Student: The target is CB1 cannabinoid receptor-interacting protein 1-like isoform X1 from Limulus polyphemus, possibly just one domain of it.

Target sequence: MEKNNFKVMLYIKKDTENEQVFFKTDGQRFSTDKTIKLTVDTSYGFSVITRPPQIIQNISVMGTNVNTTEMTGDSSSLTYTFSWPSTGTQLTTKGKRDILPVVLEVKDNGSLTMNLQIKFYKLEDKQHYTWGTPLNHIEFECESKSGTSFVDIVKQTYR

Starting minibinder, 79 residues: EIIEISYEGYKAKLEIDESKNTLTVFLYDPDLGEWIKLQTFDYSKFVDYNLFLKPELNTLDFQPEYEDGKVETFSYPLN

Structure prediction before any mutation:
């Protein structure tokens, strides 16, 4: 069975004022131990970098296709960017977390689902959504096998 | 509501009673087969909360977040 290995680096930042996104460590209570802190009614800029280069045929967030605004790259990588508004999301319930599925359709490899664990805050709640660690990016080590229609995440690292 | 976690052979839980505004932290004692009550808190003061088993530090950590942005950590020995 042939394998294809690649990395996906995911960057998220607030579109206005180039403001940092923060994350925190949540331990063993949830499906993942890291939680990204976002606000409602906010436009976020996403950058997706594949290394080595992968052709991404489609990106969806919460089941809705997004328009990529740029594809750039070289022999070592390809970069895709898009904006995602959190308009219509609700504040995360006290003590709970939400999941934001980001799905990449990777040519010749299948579907890669990045299930991001999120807490959504009010815009005015800056003291809470800036508590934690500034997020630079999330690194996904990915593997696909011939004869399958999906991409496995074998390791995920918050930087 | 009951929130239970397990990690590296340890078990802990939070019991939340919204009608009484209490949150109680428990650690499971496998030798006794019983849940040991560690501390009860006023749940109405929290805007969020978490619970961590940290065997490398020999602690169970309860971490509440308050409306004013403060985050506290209460630590209990695992053994």
């Amino acid at each position: 069975m042939e394998k294809n290995n690649f990395k996906v680096m995911l960057y998220i930042k607030k579109d206005t004022e180039n403001e940092q996104v923060f994350f925190k460590t949540d331990g063993q209570r949830f499906s993942t131990d890291k939680t990204i802190k976002l606000t409602v009614d906010t436009s976020y800029g996403f950058s997706v970098i594949t290394r080595p280069p992968q052709i991404i045929q489609n990106i969806s967030v919460m089941g809705t296709n997004v328009n990529t605004t740029e594809m750039t790259g070289d022999s070592s990588s390809l970069t895709y960017t898009f904006s995602w508004p959190s308009t219509g999301t609700q504040l995360t319930t006290k003590g709970k977390r939400d999941i934001l599925p980001v799905v990449l359709e990777v040519k010749d490899n299948g579907s890669l689902t990045m299930n991001l664990q999120i807490k959504f805050y009010k815009l005015e709640d800056k003291q809470h959504y800036t508590w934690g660690t500034p997020l630079n990016h999330i690194e996904f080590e990915c593997e696909s096998k011939s004869g399958t229609s999906f991409v496995d995440i074998v390791k995920q690292t918050y930087r | 509501e009951i929130i239970e976690i397990s990690y590296e052979g340890y078990k802990a839980k939070l019991e939340i009673d919204e009608s009484k505004n209490t949150l109680t932290v428990f650690l499971y004692d496998p030798d006794l087969g019983e849940w040991i009550k560690l501390q009860t808190f006023d749940y109405s003061k929290f805007v969020d909360y978490n619970l961590f088993l940290k065997p490398e530090l020999n602690t169970l950590d309860f971490q509440p977040e308050y409306e004013d942005g403060k985050v506290e950590t209460f630590s209990y020995p695992l053994n």

What is the site like?

Tutor: It is rich in basic residues, spanning the target's K24 to F30, its K94 to R97 loop, and a region from K119 to W131. The binder lays its fifth strand, which includes V47 to L53, along it. All structures and binding effects here are computed predictions, not measurements.

Student: What does the binder mutation Y7K do to affinity?

Tutor: It leaves predicted affinity about the same, so the starting design stays. Tyrosine and lysine both rest against target Q28 from the first strand, suggesting that this contact needs no aromatic ring.

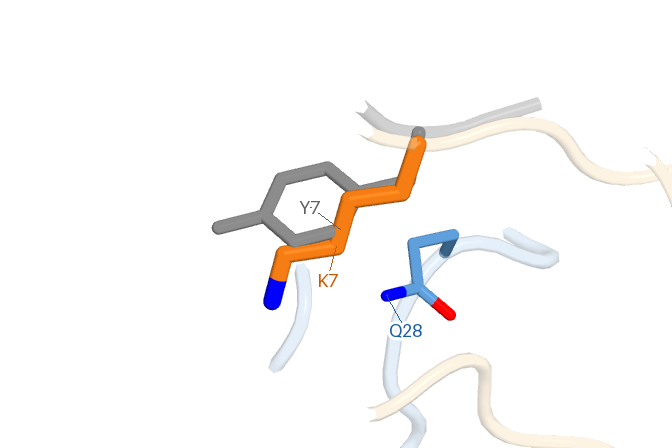
Y7K beside target Q28, with the old side chain gray, the new one orange and target residues blue. Each close-up shows one of several predicted models, with close polar atoms joined by dashes; the text goes by what most predictions agree on, which may be fewer bonds.

Student: Describe the change in affinity from E1M, I3Y and Y66L.

Tutor: Predicted affinity falls. Methionine gives up E1's salt bridge to target K96, although Y3 hydrogen-bonds to that lysine and still touches target R29. L66 keeps the backbone hydrogen bond to target H128. The lost charge pair may be responsible, but no mutation is isolated.

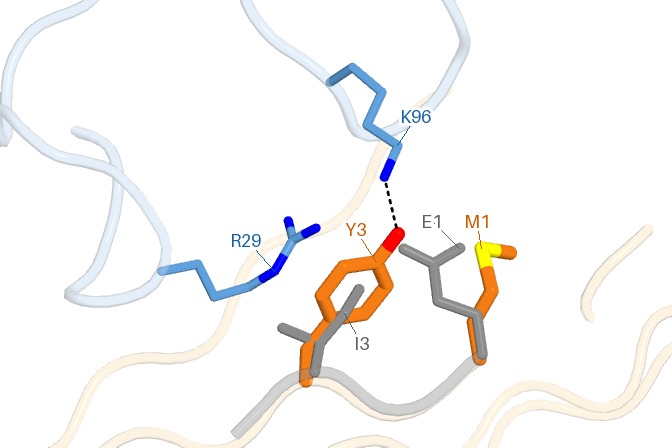
I3Y and E1M with target R29 and K96.

Student: Can D68P be regarded as beneficial for engaging the target?

Tutor: No, it is predicted to be detrimental. Aspartate only grazes target Q127, while proline nestles against Q127 and H128. Other contacts appear too, but binder N50 and Y66 lose hydrogen bonds involving the backbone at target D26 and H128. Proline's rigidity may reshape its loop unfavorably.

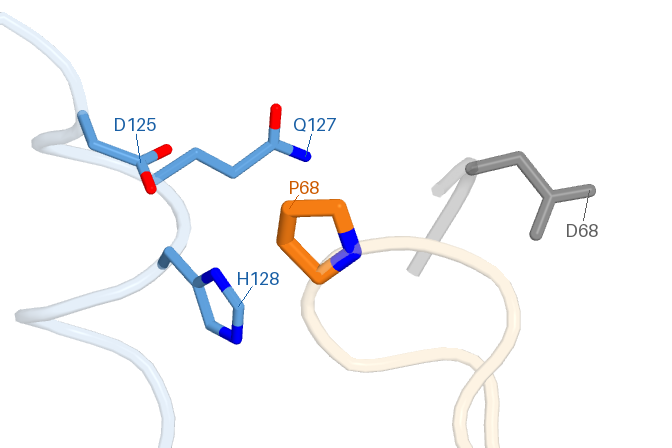
D68P near target D125, Q127 and H128, with the old binder laid onto the new pose.

Student: What do F46M, L51G and G69L do to affinity?

Tutor: They sharply reduce predicted affinity, leaving no reliable binding arrangement. Beforehand, F46 makes a backbone hydrogen bond to target K94, while L51 and G69 hardly reach the target. Glycine could loosen the fifth strand, or leucine strain the loop, but both are conjecture.

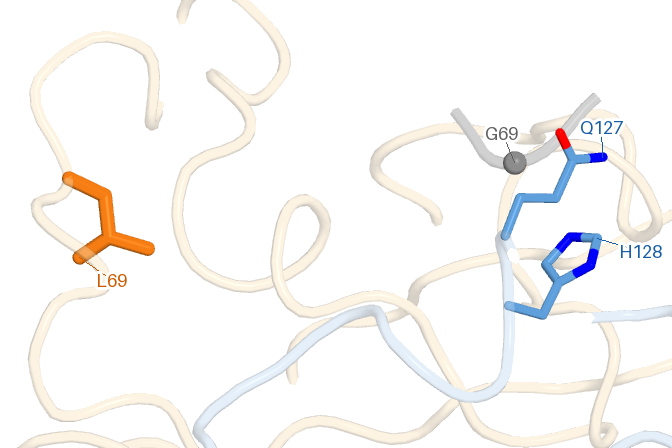
G69L near target Q127 and H128, laid onto the earlier design's pose.

Student: Describe the effect of D48N, L53H and D68N.

Tutor: Predicted affinity falls steeply, and the binder cannot be placed with confidence. D48 originally forms salt bridges with target K24, R97 and K119, L53 bonds through the backbone to target Q28, and D68 is peripheral. Removing the charge facing that basic cluster is the likeliest cause, though the other mutations may contribute.

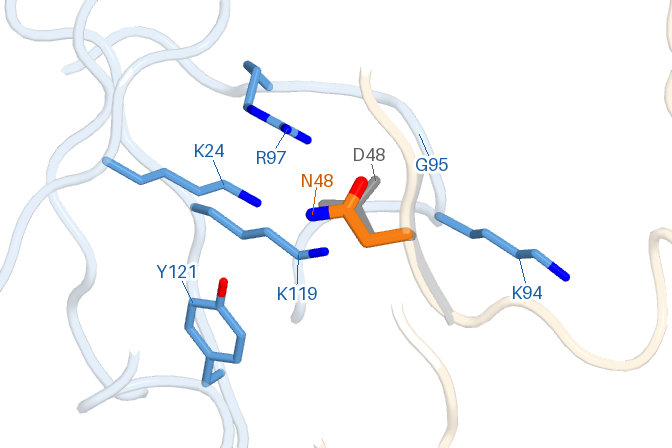
D48N among target K24, R97 and K119, laid onto the earlier design's pose.

Student: Are I5V, F46I and E65Q beneficial together?

Tutor: No, they are predicted to be detrimental. V5 still touches target Q28 and R29, and I46 keeps the backbone bond to target K94. Neutral Q65 lies against target H128 and loses the salt bridge to target K24, while binder D48, Y49 and N50 also shed contacts.

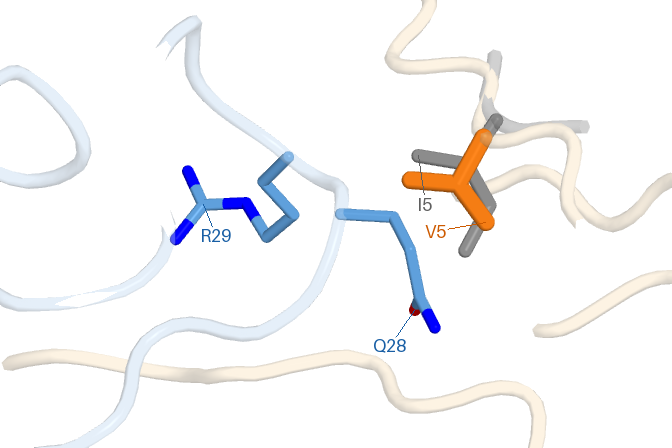
I5V beside target Q28 and R29.

Student: What does F46I do alone?

Tutor: It leaves predicted affinity essentially unchanged. The loop's bond to target K94 uses the backbone and survives, although binder Y49 slips off that lysine. The previous decline therefore probably involves I5V, E65Q or the combination.

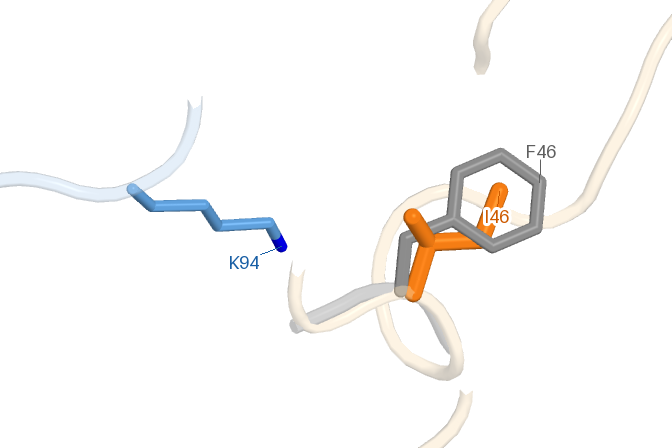
F46I beside target K94.

Student: Describe the change from L51R, L53E and Y66E.

Tutor: Predicted affinity drops greatly, with no dependable complex to inspect. Originally L51 skims the target, while L53 and Y66 make backbone bonds to target Q28 and H128. Replacing largely hydrophobic side chains with charged ones might disturb the structure supporting those bonds.

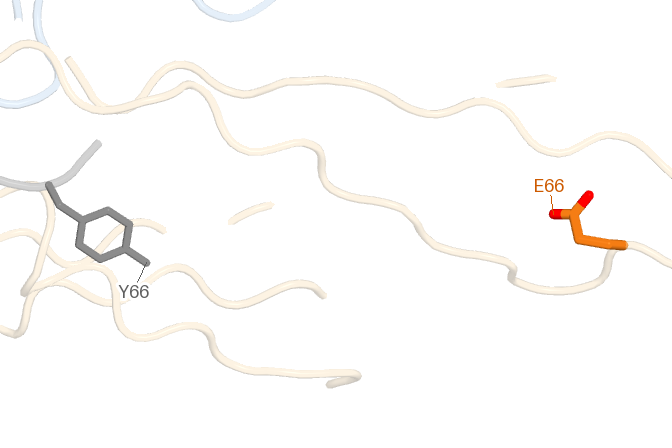
Y66E laid onto the earlier design's pose, with no target residue close enough to draw.

Student: Can Y7M be regarded as beneficial?

Tutor: No, it is predicted to be inconsequential. Methionine meets target Q28 as tyrosine and lysine do, so this position seems tolerant. Target R29 gains a hydrogen bond from binder N50 and loses packing from binder Y49.

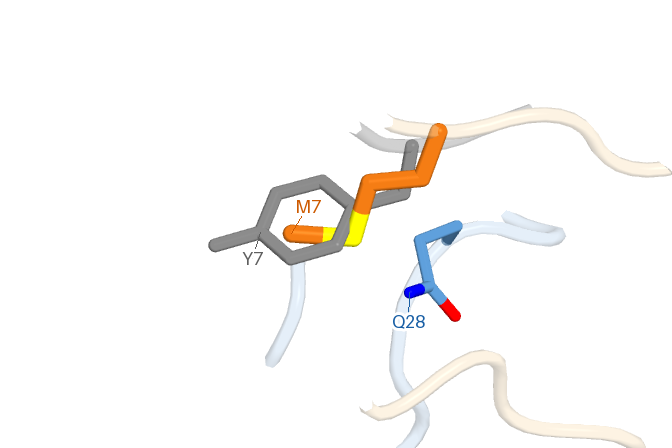
Y7M beside target Q28.

Student: What does Y49V do to affinity?

Tutor: It reduces predicted affinity. Valine preserves the fifth strand's backbone bond to target R29, but loses tyrosine's packing against target R29, K94 and G95. Valine generally suits strands, yet seems too short to cover the surface that the ring reaches.

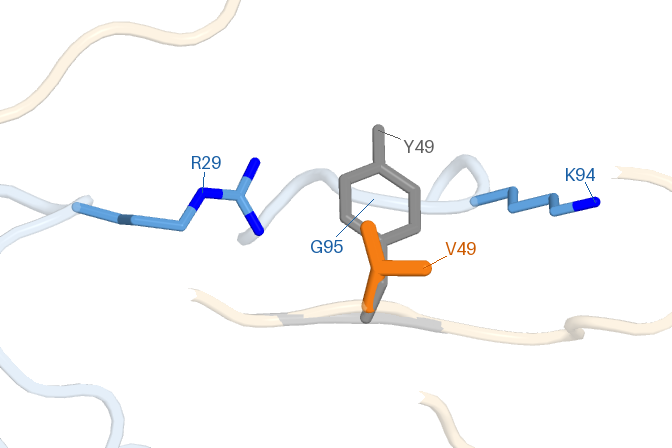
Y49V with target R29, K94 and G95.

Student: Describe the change resulting from N50D.

Tutor: Predicted affinity rises, making this the best design so far. On the fifth strand, asparagine hydrogen-bonds to target D26; aspartate instead bonds to the backbone of target G27 and touches target F30. Binder E65 and E67 gain hydrogen bonds to target H128, while E65 loses its salt bridge and V47 and Y49 lose some packing. Sitting near the negative D26 looks unfavorable, but the basic surroundings may compensate.

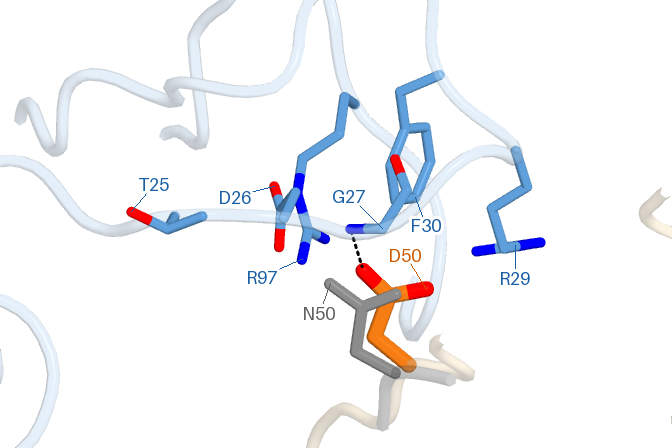
N50D with target D26, G27, R29 and F30.

Student: With N50D carried forward, are Y43L, V47F and V71I beneficial?

Tutor: Yes, they are predicted to help, and this becomes the best design so far. Where V47 scarcely reaches the target, F47 lies against target Y121, D125 and H128. L43 loses packing on target K94 but keeps the backbone bond, and I71 meets target W131 as valine does. The larger ring at 47 is a plausible source of the gain, though no variant isolates it.

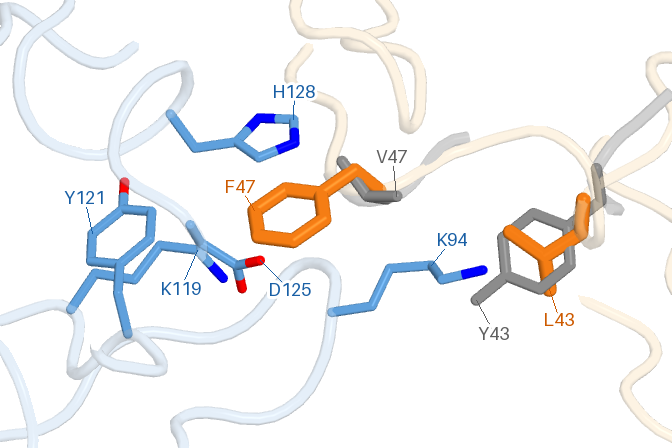
V47F and Y43L with target K94, Y121, D125 and H128.

Student: On that design, what do I5Q, L14R and E65P do?

Tutor: They greatly reduce predicted affinity, and no trustworthy placement emerges. Beforehand, I5 rests on target Q28 and R29, L14 brushes R29, and E65 hydrogen-bonds to target H128. All lie in strands, where proline disrupts backbone pairing and polar replacements could weaken hydrophobic packing.

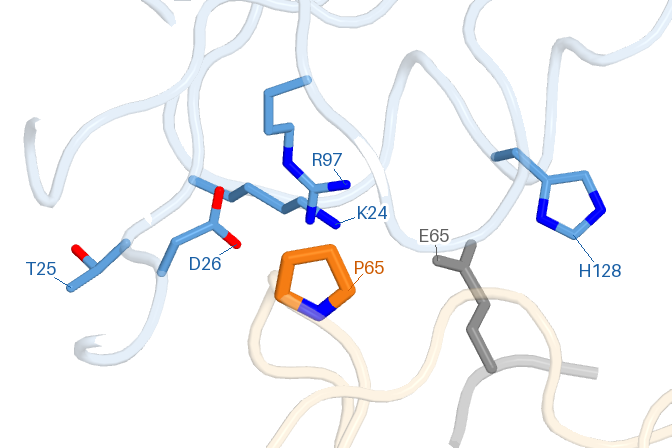
E65P near target K24, R97 and H128, laid onto the earlier design's pose.

Student: Describe the effect of L51I.

Tutor: Predicted affinity holds steady, so leucine stays. Either side chain only skims target G27, Q28 and R29, which may explain why this conservative swap matters little.

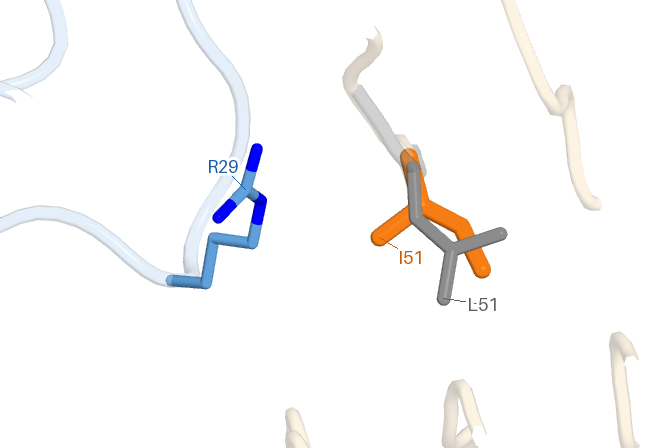
L51I beside target R29.

Student: Can K54N, E56G and T73V be regarded as beneficial?

Tutor: No, they are predicted to make little difference and are not kept. None of these positions holds a lasting contact with the target, before or after.

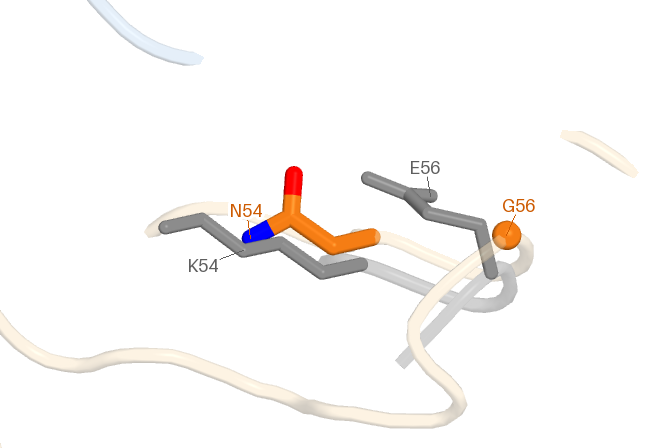
K54N and E56G, with no target residue close enough to draw.

Student: What does I3V do to affinity?

Tutor: It leaves predicted affinity about level, so isoleucine stays. Valine still reaches target R29 from the first strand, suggesting that the extra carbon adds little.

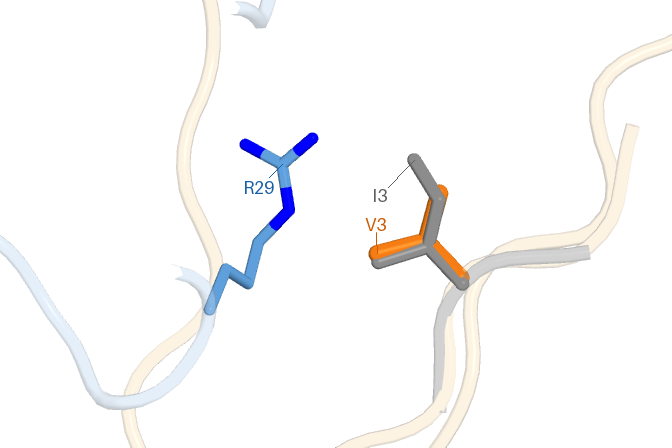
I3V beside target R29.

Student: Describe the change from D48E, Y49W and L53T.

Tutor: Predicted affinity falls sharply, with no credible complex. In the best design so far, D48 pairs with target K24, R97 and K119, Y49 covers target R29, K94 and G95, and L53 bonds to target Q28. Glutamate keeps the charge and tryptophan the aromatic character, but their extra size may not fit. Threonine could also be responsible.

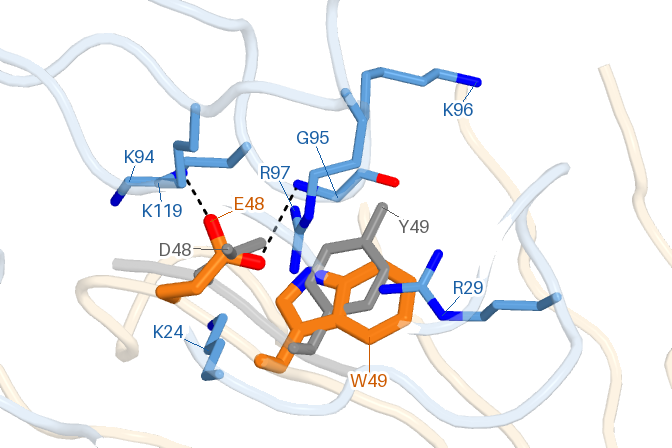
D48E and Y49W with target K24, R29, K94, R97 and K119.

Student: Which design is best overall?

Tutor: The one carrying Y43L, V47F, N50D and V71I. It is predicted to bind far better than the start, with a confidently modelled interface.

Final sequence: EIIEISYEGYKAKLEIDESKNTLTVFLYDPDLGEWIKLQTFDLSKFFDYDLFLKPELNTLDFQPEYEDGKIETFSYPLN

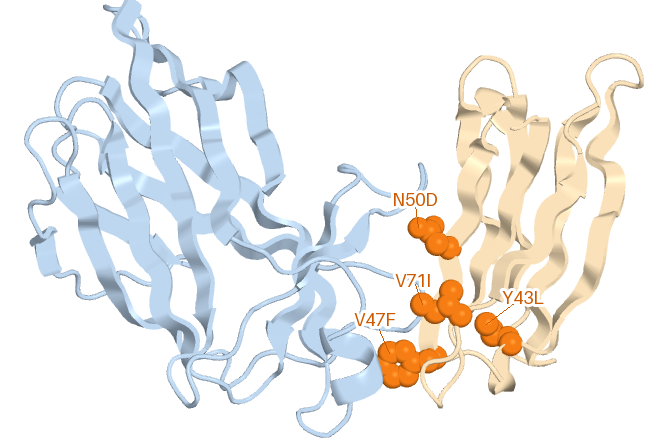
The final complex, with the target pale blue, the binder pale orange and side chains that differ from the start as orange spheres.

Student: What does this target want from a binder?

Tutor: The predictions favor a strand that mixes acidic and aromatic side chains while making backbone bonds to target Q28 and R29. Binder D48 faces target K24, R97 and K119, and binder D50 bonds to target G27 and, in the final design, pairs with target R29. Tyrosine is favored over valine at 49, and phenylalanine at 47 probably helps by reaching target Y121 and H128. At the edges, binder E1 pairs with target K96 and binder I71 meets target W131.

Binder positions 3, 7, 46 and 51 tolerate the single swaps tried. The predictions argue against shrinking 49 or placing proline at 68. Less certainly, since these mutations come in groups, they discourage altering D48 or L53, removing the charge at 1 or 65, and putting glycine, proline or charged residues at the binder's strand positions 14, 51, 53 or 65 in place of what is there.